Q: The target is the Type I-E CRISPR-associated protein Cas6/Cse3/CasE from Sphaerochaeta.

Target sequence: MIASMLTLGPRDIRHLDLTDEYTMHKIVYDLFPGSDRTFLYYQYPFAERRGVKILILSREQPLVPTLGTIESKMVKDSFLRYRYYAFKVRLNPVTRLGGKATPVTGHDLLTNWFLEKQERWGFVADASRLDLFDVGVATIQKGKNKITLNQCTYTGVLEVVDQDRFIKGFENGLGRAKGFGFGLLQLKPLR

Starting minibinder: MDENETVEEIEDRYNEVAAEFLRRLEKKKRGEPLDEEERRMFREILRLLNRLITPFTPFDDDQ

Predicted starting complex, target first:
């Protein structure tokens, strides 16, 4: 796996007609040839005077960007072998009711949703080691079409309890909407 | 006031708190809740990570 940071500075931002999420989505997709998505990404909050930073996790080396700069490094296998990590992940929390994907809303329900899912991802974090932010609806304007996605960003400290599931979740991304900048499990080892 | 800290200073403080928090976690039973001091360390870890520009980059396993 390759981790990359794409940086668009203020001068790069001036070359864009729009600085919305869909513009950033297109910029990231242009870094990877082919029809299938083989990468995950996370856009840090936009800061007009500091520009945009986008973290990208991919199997392939990204192309040279037409705007901004990119730094890439290999993810070493040893990075994924710690027992405890501080983490952050933007997720699309939904539940299925009668075959419909229904948004999960409210702090307690969002917390329980995460706690019920984490075993699938090979880790545990209890409610005392978990915090939630950026709760609500993400709106992505694709031309005349409006795409709406329930969002919650989860942060805290996790303990790895199933190494194979943990690695699989990191590499493939967690949950839904991975094509729109969801599911990249951001990790910092506790050591 | 803290806006004058360098990235290296923030990383050093993170590493200190994270190391102590890790020692506490290693002694706890799974499912045992954090005590008051451990919750302070947890909140400090999150605060320090919010101040880092690229806090979650797997570029190197050595710091």

A: Every structure and outcome here is a computed prediction, with no assay behind it.

Q: If we swap in L25I/F59Y, does the binder hold the target any differently?

A: Yes, it is predicted to hold better, and this becomes the template. Ile25, in the first helix, keeps leucine's contact with target Tyr84. Loop residue 59 gives up target Ala3, Ser4 and Lys73. The pose shifts, letting binder Tyr14 hydrogen-bond to the target's Lys188 backbone and binder Ala18 reach target Leu190. That reseating may explain the gain, though neither change can be credited alone.

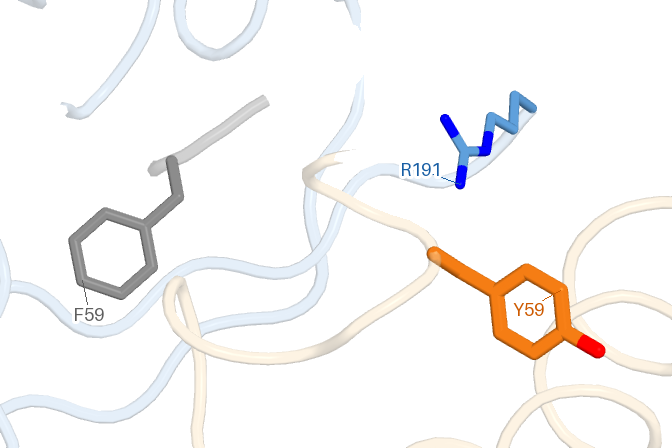
F59Y near target Arg191, with the old binder laid onto the new pose, the old side chain gray, the new orange and the target blue. Throughout, dashed lines are the polar contacts of just the one model drawn; the text goes by what most predictions agree on, which may be fewer bonds.

Q: Can G31P/L46E be regarded as beneficial?

A: No, it is predicted to be highly detrimental. Pro31 lacks the loop glycine's backbone hydrogen bond to target Asp126. In the second helix, Leu46 rests against target Thr155 and Gly156, but Glu46 does not, and the pose moves. A charge probably suits that snug spot poorly, and proline may also strain the loop.

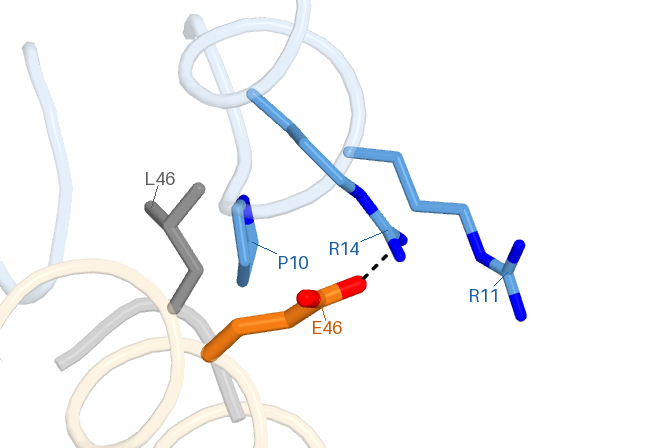
L46E with target Pro10, Arg11 and Arg14, the old binder overlaid on the new pose.

Q: Is binding lost with E32G/I53L?

A: No, predicted binding is preserved, and the template stays. Gly32 keeps the hydrogen bond to target Arg129, which needs only backbone. Leu53 retains isoleucine's contact with target Tyr44 and adds target Lys53, to no evident benefit.

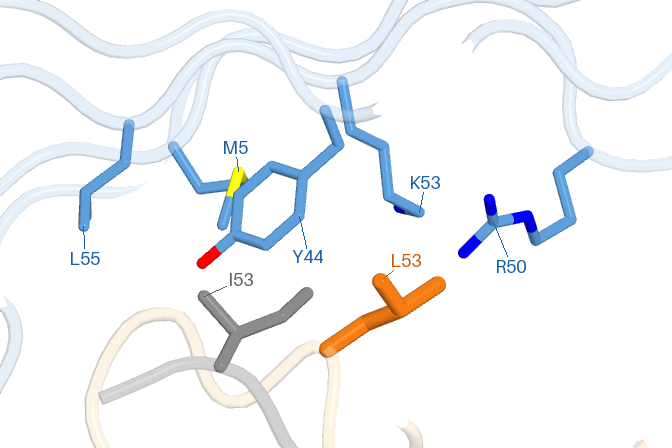
I53L with target Met5, Tyr44 and Lys53.

Q: Would N50E/I53L/P58A make the binder better?

A: Probably, yes: the prediction improves, and this becomes the template. In the second helix, Asn50's hydrogen bond to target Lys88 becomes a salt bridge from Glu50. Leu53 meets that lysine too, along with target Tyr44 and Gln186. Ala58 grazes target Phe79 and Leu187, where proline had no lasting contact. Since I53L was neutral alongside E32G, the charge pair is a plausible cause, but it is not isolated.

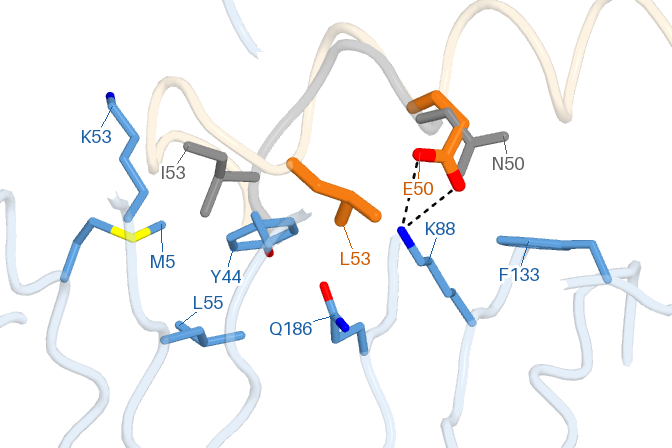
I53L/N50E with target Tyr44, Lys88 and Gln186.

Q: Does E11Q/T54V improve affinity?

A: No, predicted affinity drops. Neutral Gln11 cannot keep the first helix's salt bridge to target Lys188. In the loop after the second helix, Thr54 touches target Tyr44 and makes a backbone hydrogen bond to target Lys53; Val54 trades both for target Leu187 and Lys188. Either loss could matter.

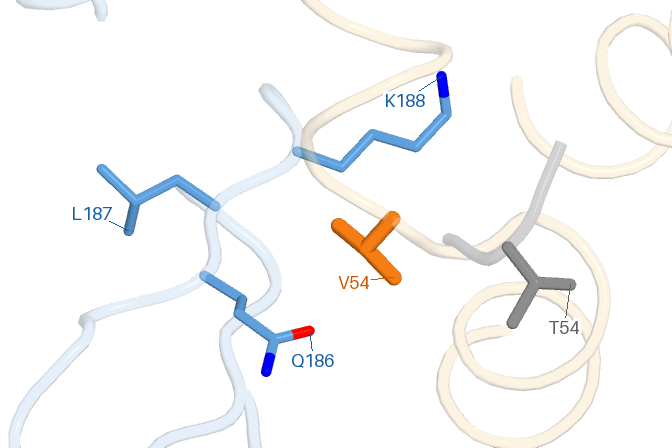
T54V with target Leu187 and Lys188, the old binder overlaid on the new pose.

Q: With Y14L/F21Y/Y59F, does the binder hold on any differently?

A: Yes, its modelled hold is much weaker. Tyr14 lies against target Ala86, Lys188 and Pro189, hydrogen-bonding to the backbone of the last two. Leu14 touches target Lys188 and Leu190 but makes neither bond, a likely cost. Tyr21 keeps phenylalanine's contact with target Val157. In this template Tyr59 reaches target Ala3, Lys73, Val75 and Phe79; Phe59 exchanges Lys73 for target Leu55 and Phe170, without rescuing the design.

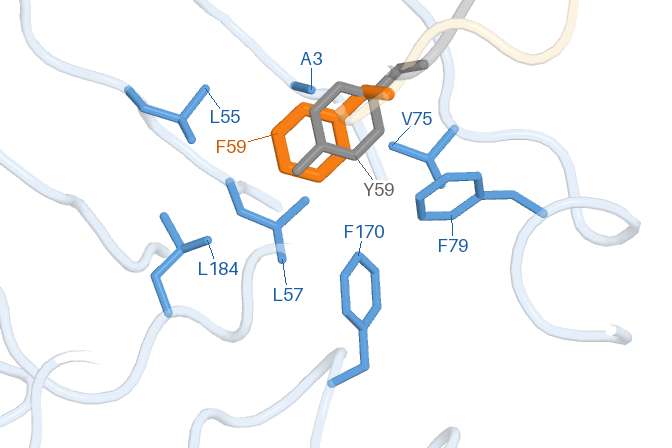
Y59F with target Ala3, Leu55, Val75, Phe79 and Phe170.

Q: Is E32G/R47E/T54V beneficial for engaging the target?

A: No, it is computed to be detrimental. Gly32 regains a backbone bond to target Arg129 that the template lacks, and binder position 47 has no stable contact with either charge. Val54 again leaves target Tyr44 and Lys53 for Lys188, while binder Glu50 and Leu53 fit less closely against target Lys88.

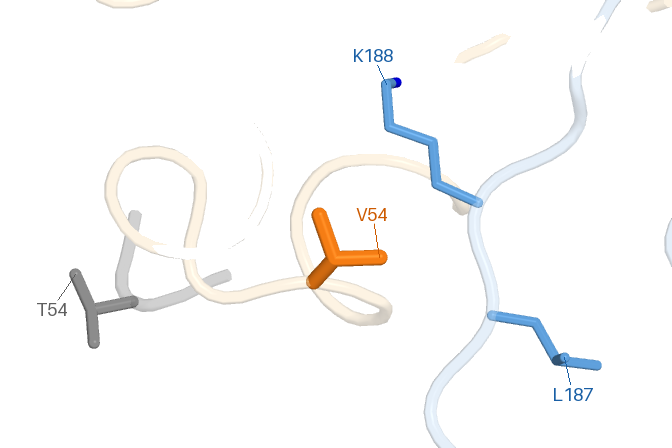
T54V beside target Leu187 and Lys188, the old binder overlaid on the new pose.

Q: Is binding lost with Y14Q/L34S/D62N?

A: Yes, predicted binding declines sharply. Gln14 only brushes target Lys188, losing the tyrosine's ring contacts and hydrogen bonds. Small, polar Ser34 gives up the loop leucine's contact with target Ser128, and binder position 62 stays disengaged. The pose shifts and binder Glu11 loses its salt bridge, consistent with Tyr14 anchoring the first helix.

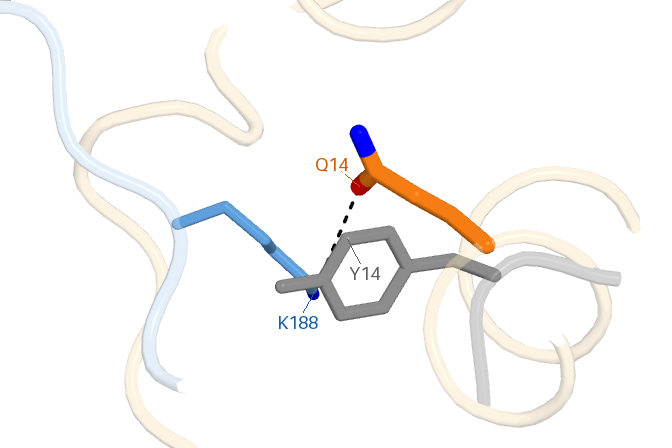
Y14Q with target Lys188, the old binder overlaid on the new pose.

Q: Would E11Q/E26K make the binder better?

A: Probably not; the prediction looks worse. Gln11 hydrogen-bonds to target Lys188, likely a poorer substitute for the salt bridge. Lys26, in the first helix, leans on target Tyr84 as glutamate did, so contacts reveal little about that charge reversal.

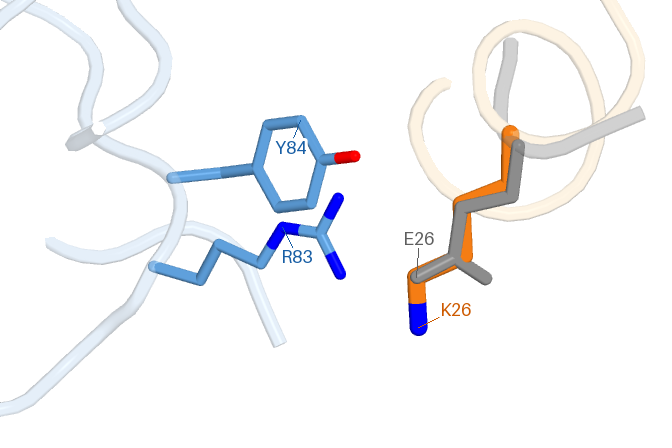
E26K with target Arg83 and Tyr84.

Q: Can you tell me whether Y14W/E26Y/F56Q improves affinity?

A: No, predicted affinity falls steeply. Loop residue Phe56 nestles among target Ala3, Ser4, Met5, Leu55, Glu71, Ser72 and Lys73, with a backbone bond to the last. Polar Gln56 merely skims that lysine. Trp14 keeps a ring against target Ala86 and Lys188 but loses the tyrosine's hydrogen bonds. Tyr26 has only a faint touch on target Arg83 and Tyr84, and the pose moves.

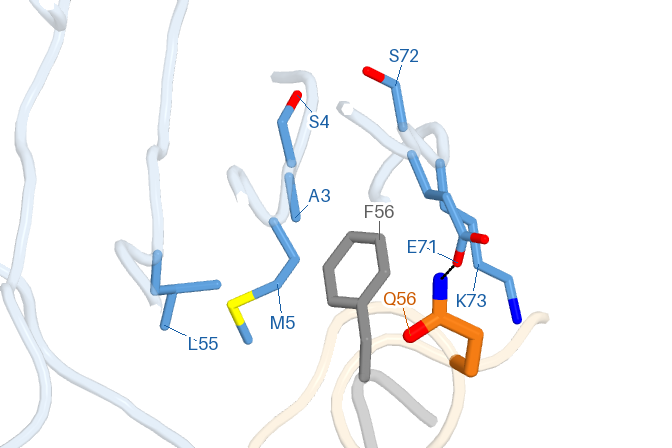
F56Q with target Ala3, Met5, Leu55 and Lys73.

Q: If we swap in A18T/L22I/F42P, does the hold change?

A: Yes, the binder is predicted to lose much of it. Thr18 keeps target Leu190, and Ile22 keeps target Tyr84, Leu190 and Arg191. Phe42 covers target Arg129, Leu130, Gly156 and Val157, whereas Pro42 reaches only the arginine, and the pose shifts. Losing that ring is the likeliest cause, and proline may also distort the second helix.

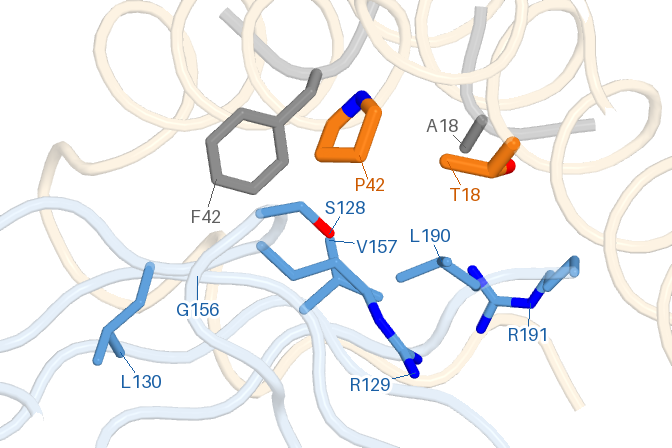
F42P/A18T with target Arg129, Leu130, Val157 and Leu190.

Q: Can E11S/L49F/F56G be considered beneficial?

A: No, it is modelled as strongly detrimental. Ser11 loses the salt bridge to target Lys188, and Gly56 vacates the phenylalanine's site entirely. In the second helix, Phe49 extends leucine's contacts with target Ala86, Phe87 and Lys188 to Lys88, Gln186 and Leu187, but apparently cannot compensate.

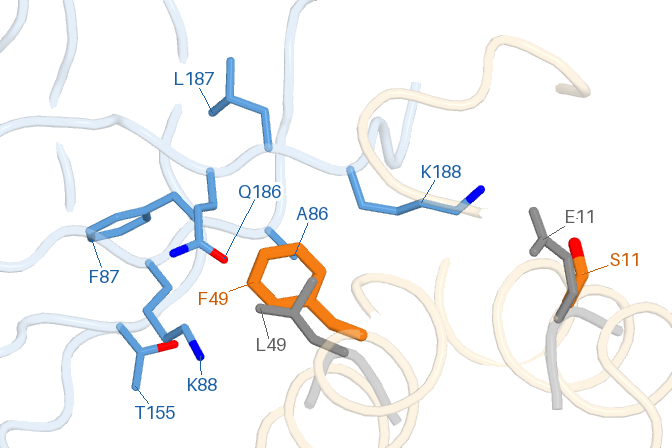
L49F/E11S with target Ala86, Phe87, Lys88 and Lys188.

Q: Is binding lost with Y14Q/F56I?

A: Yes, the predicted decline is large, and no reliable binding arrangement emerges, so new contacts cannot be described. Both rings are gone, the one beside target Lys188 and the one beside target Met5. Isoleucine is hydrophobic, but that is not enough in this pairing.

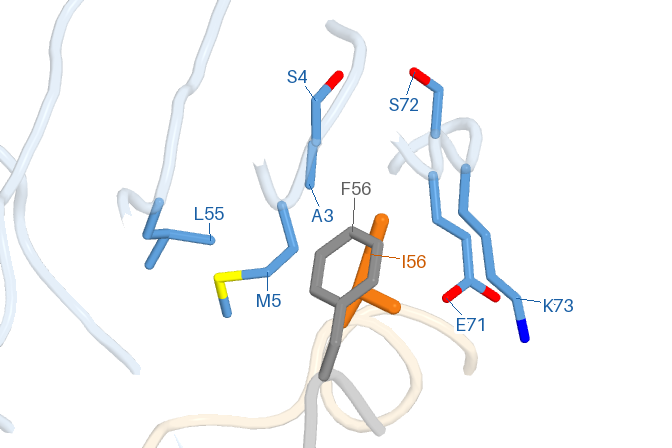
F56I with target Ala3, Met5, Leu55 and Lys73.

Q: Would K29G/T54V make the binder better?

A: Probably not; it is expected to bind less well. Loop residue Lys29 has no lasting contact, and Gly29 just grazes target Arg129. Val54 loosens from target Tyr44 and loses the backbone bond to target Lys53. Valine resembles threonine in shape but lacks its hydroxyl, which may help set this loop.

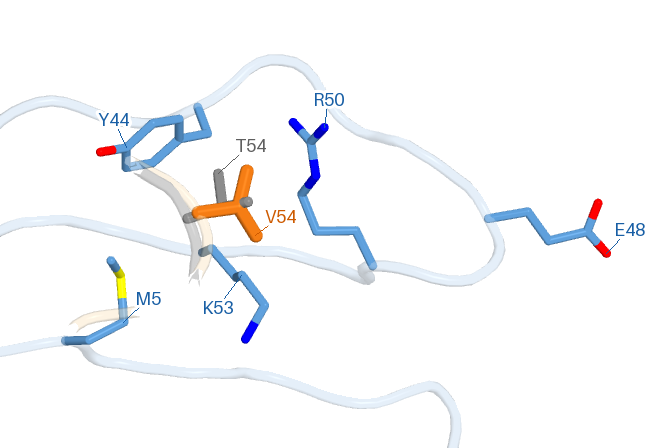
T54V with target Met5, Tyr44 and Lys53.

Q: Does E26V/L46I/L53Y improve affinity?

A: No, computed affinity drops. Val26 still meets target Tyr84, and Ile46 still meets target Thr155 and Gly156. Bulkier Tyr53 keeps target Tyr44 but exchanges Lys88 and Gln186 for the target's Met5 and Lys53. Binder Thr54 loses Tyr44, suggesting that the ring crowds its neighbor.

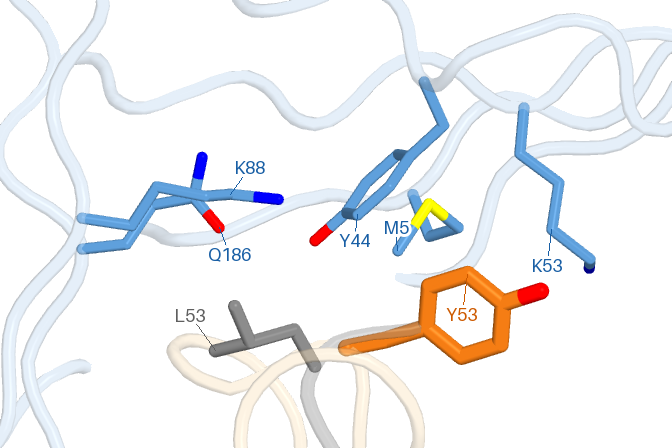
L53Y with target Met5, Tyr44, Lys53, Lys88 and Gln186.

Q: With L22Q/K28R/F42Y, does the binder hold on differently?

A: Yes, its predicted hold weakens greatly. Gln22 keeps target Tyr84 and Leu190 but loses Arg191, and Arg28 loses the lysine's slight contact with target Arg129. Tyr42 adds hydrogen bonds to target Asp131 and the backbone of Arg129 and Leu130, yet the pose shifts. Placing polar groups on these partly hydrophobic surfaces may cost more than the bonds repay.

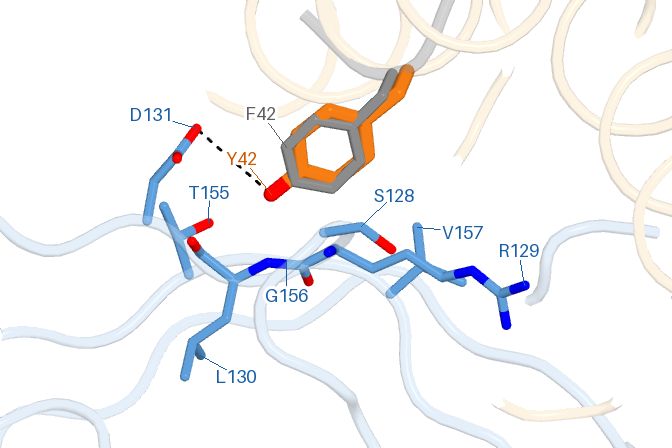
F42Y with target Arg129, Leu130, Asp131 and Val157.

Q: Can R47E/T54V be regarded as beneficial?

A: No, the prediction is unfavorable. Binder position 47 again stays out of contact, while Val54 leaves target Tyr44 and Lys53 for Leu187. Binder Glu50 and Leu53 also loosen against target Lys88. Every variant containing T54V fares worse, which implicates it, though it never appears alone.

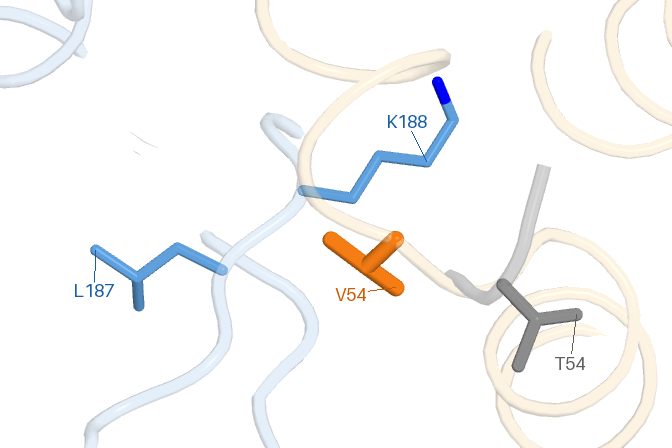
T54V near target Leu187 and Lys188, the old binder overlaid on the new pose.

Q: Which design is best overall?

A: The template from round four, carrying L25I/N50E/I53L/P58A/F59Y. It is predicted to bind far better than the start, with a confidently modelled interface.

Final sequence: MDENETVEEIEDRYNEVAAEFLRRIEKKKRGEPLDEEERRMFREILRLLERLLTPFTAYDDDQ

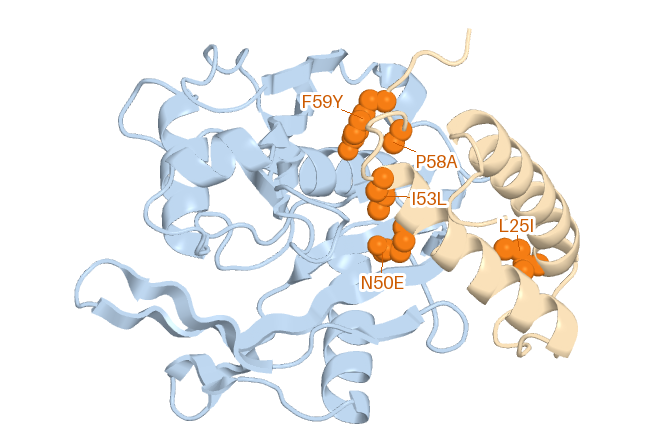
The final complex, target pale blue and binder pale orange, with side chains that differ from the start as orange spheres.

Q: What does this target want from a binder?

A: The predictions favor aromatic anchors at binder positions 14, 42 and 56: tyrosine bonding to the target's Lys188 and Pro189 backbone, phenylalanine over target Leu130 and Val157, and phenylalanine among target Ala3, Met5, Leu55 and Lys73. They favor glutamates at binder positions 11 and 50, paired with target Lys188 and Lys88. Around these, the best design uses leucines at 22, 46, 49 and 53, isoleucine at 25, threonine at 54 and tyrosine at 59.

The predictions disfavor replacing the anchors, even with other rings at 14 or 42, neutralizing binder Glu11, or putting a charge at 46, tyrosine at 53 or valine at 54. Because changes come in groups, each preference is an inference, and extra contacts alone do not ensure better predicted binding.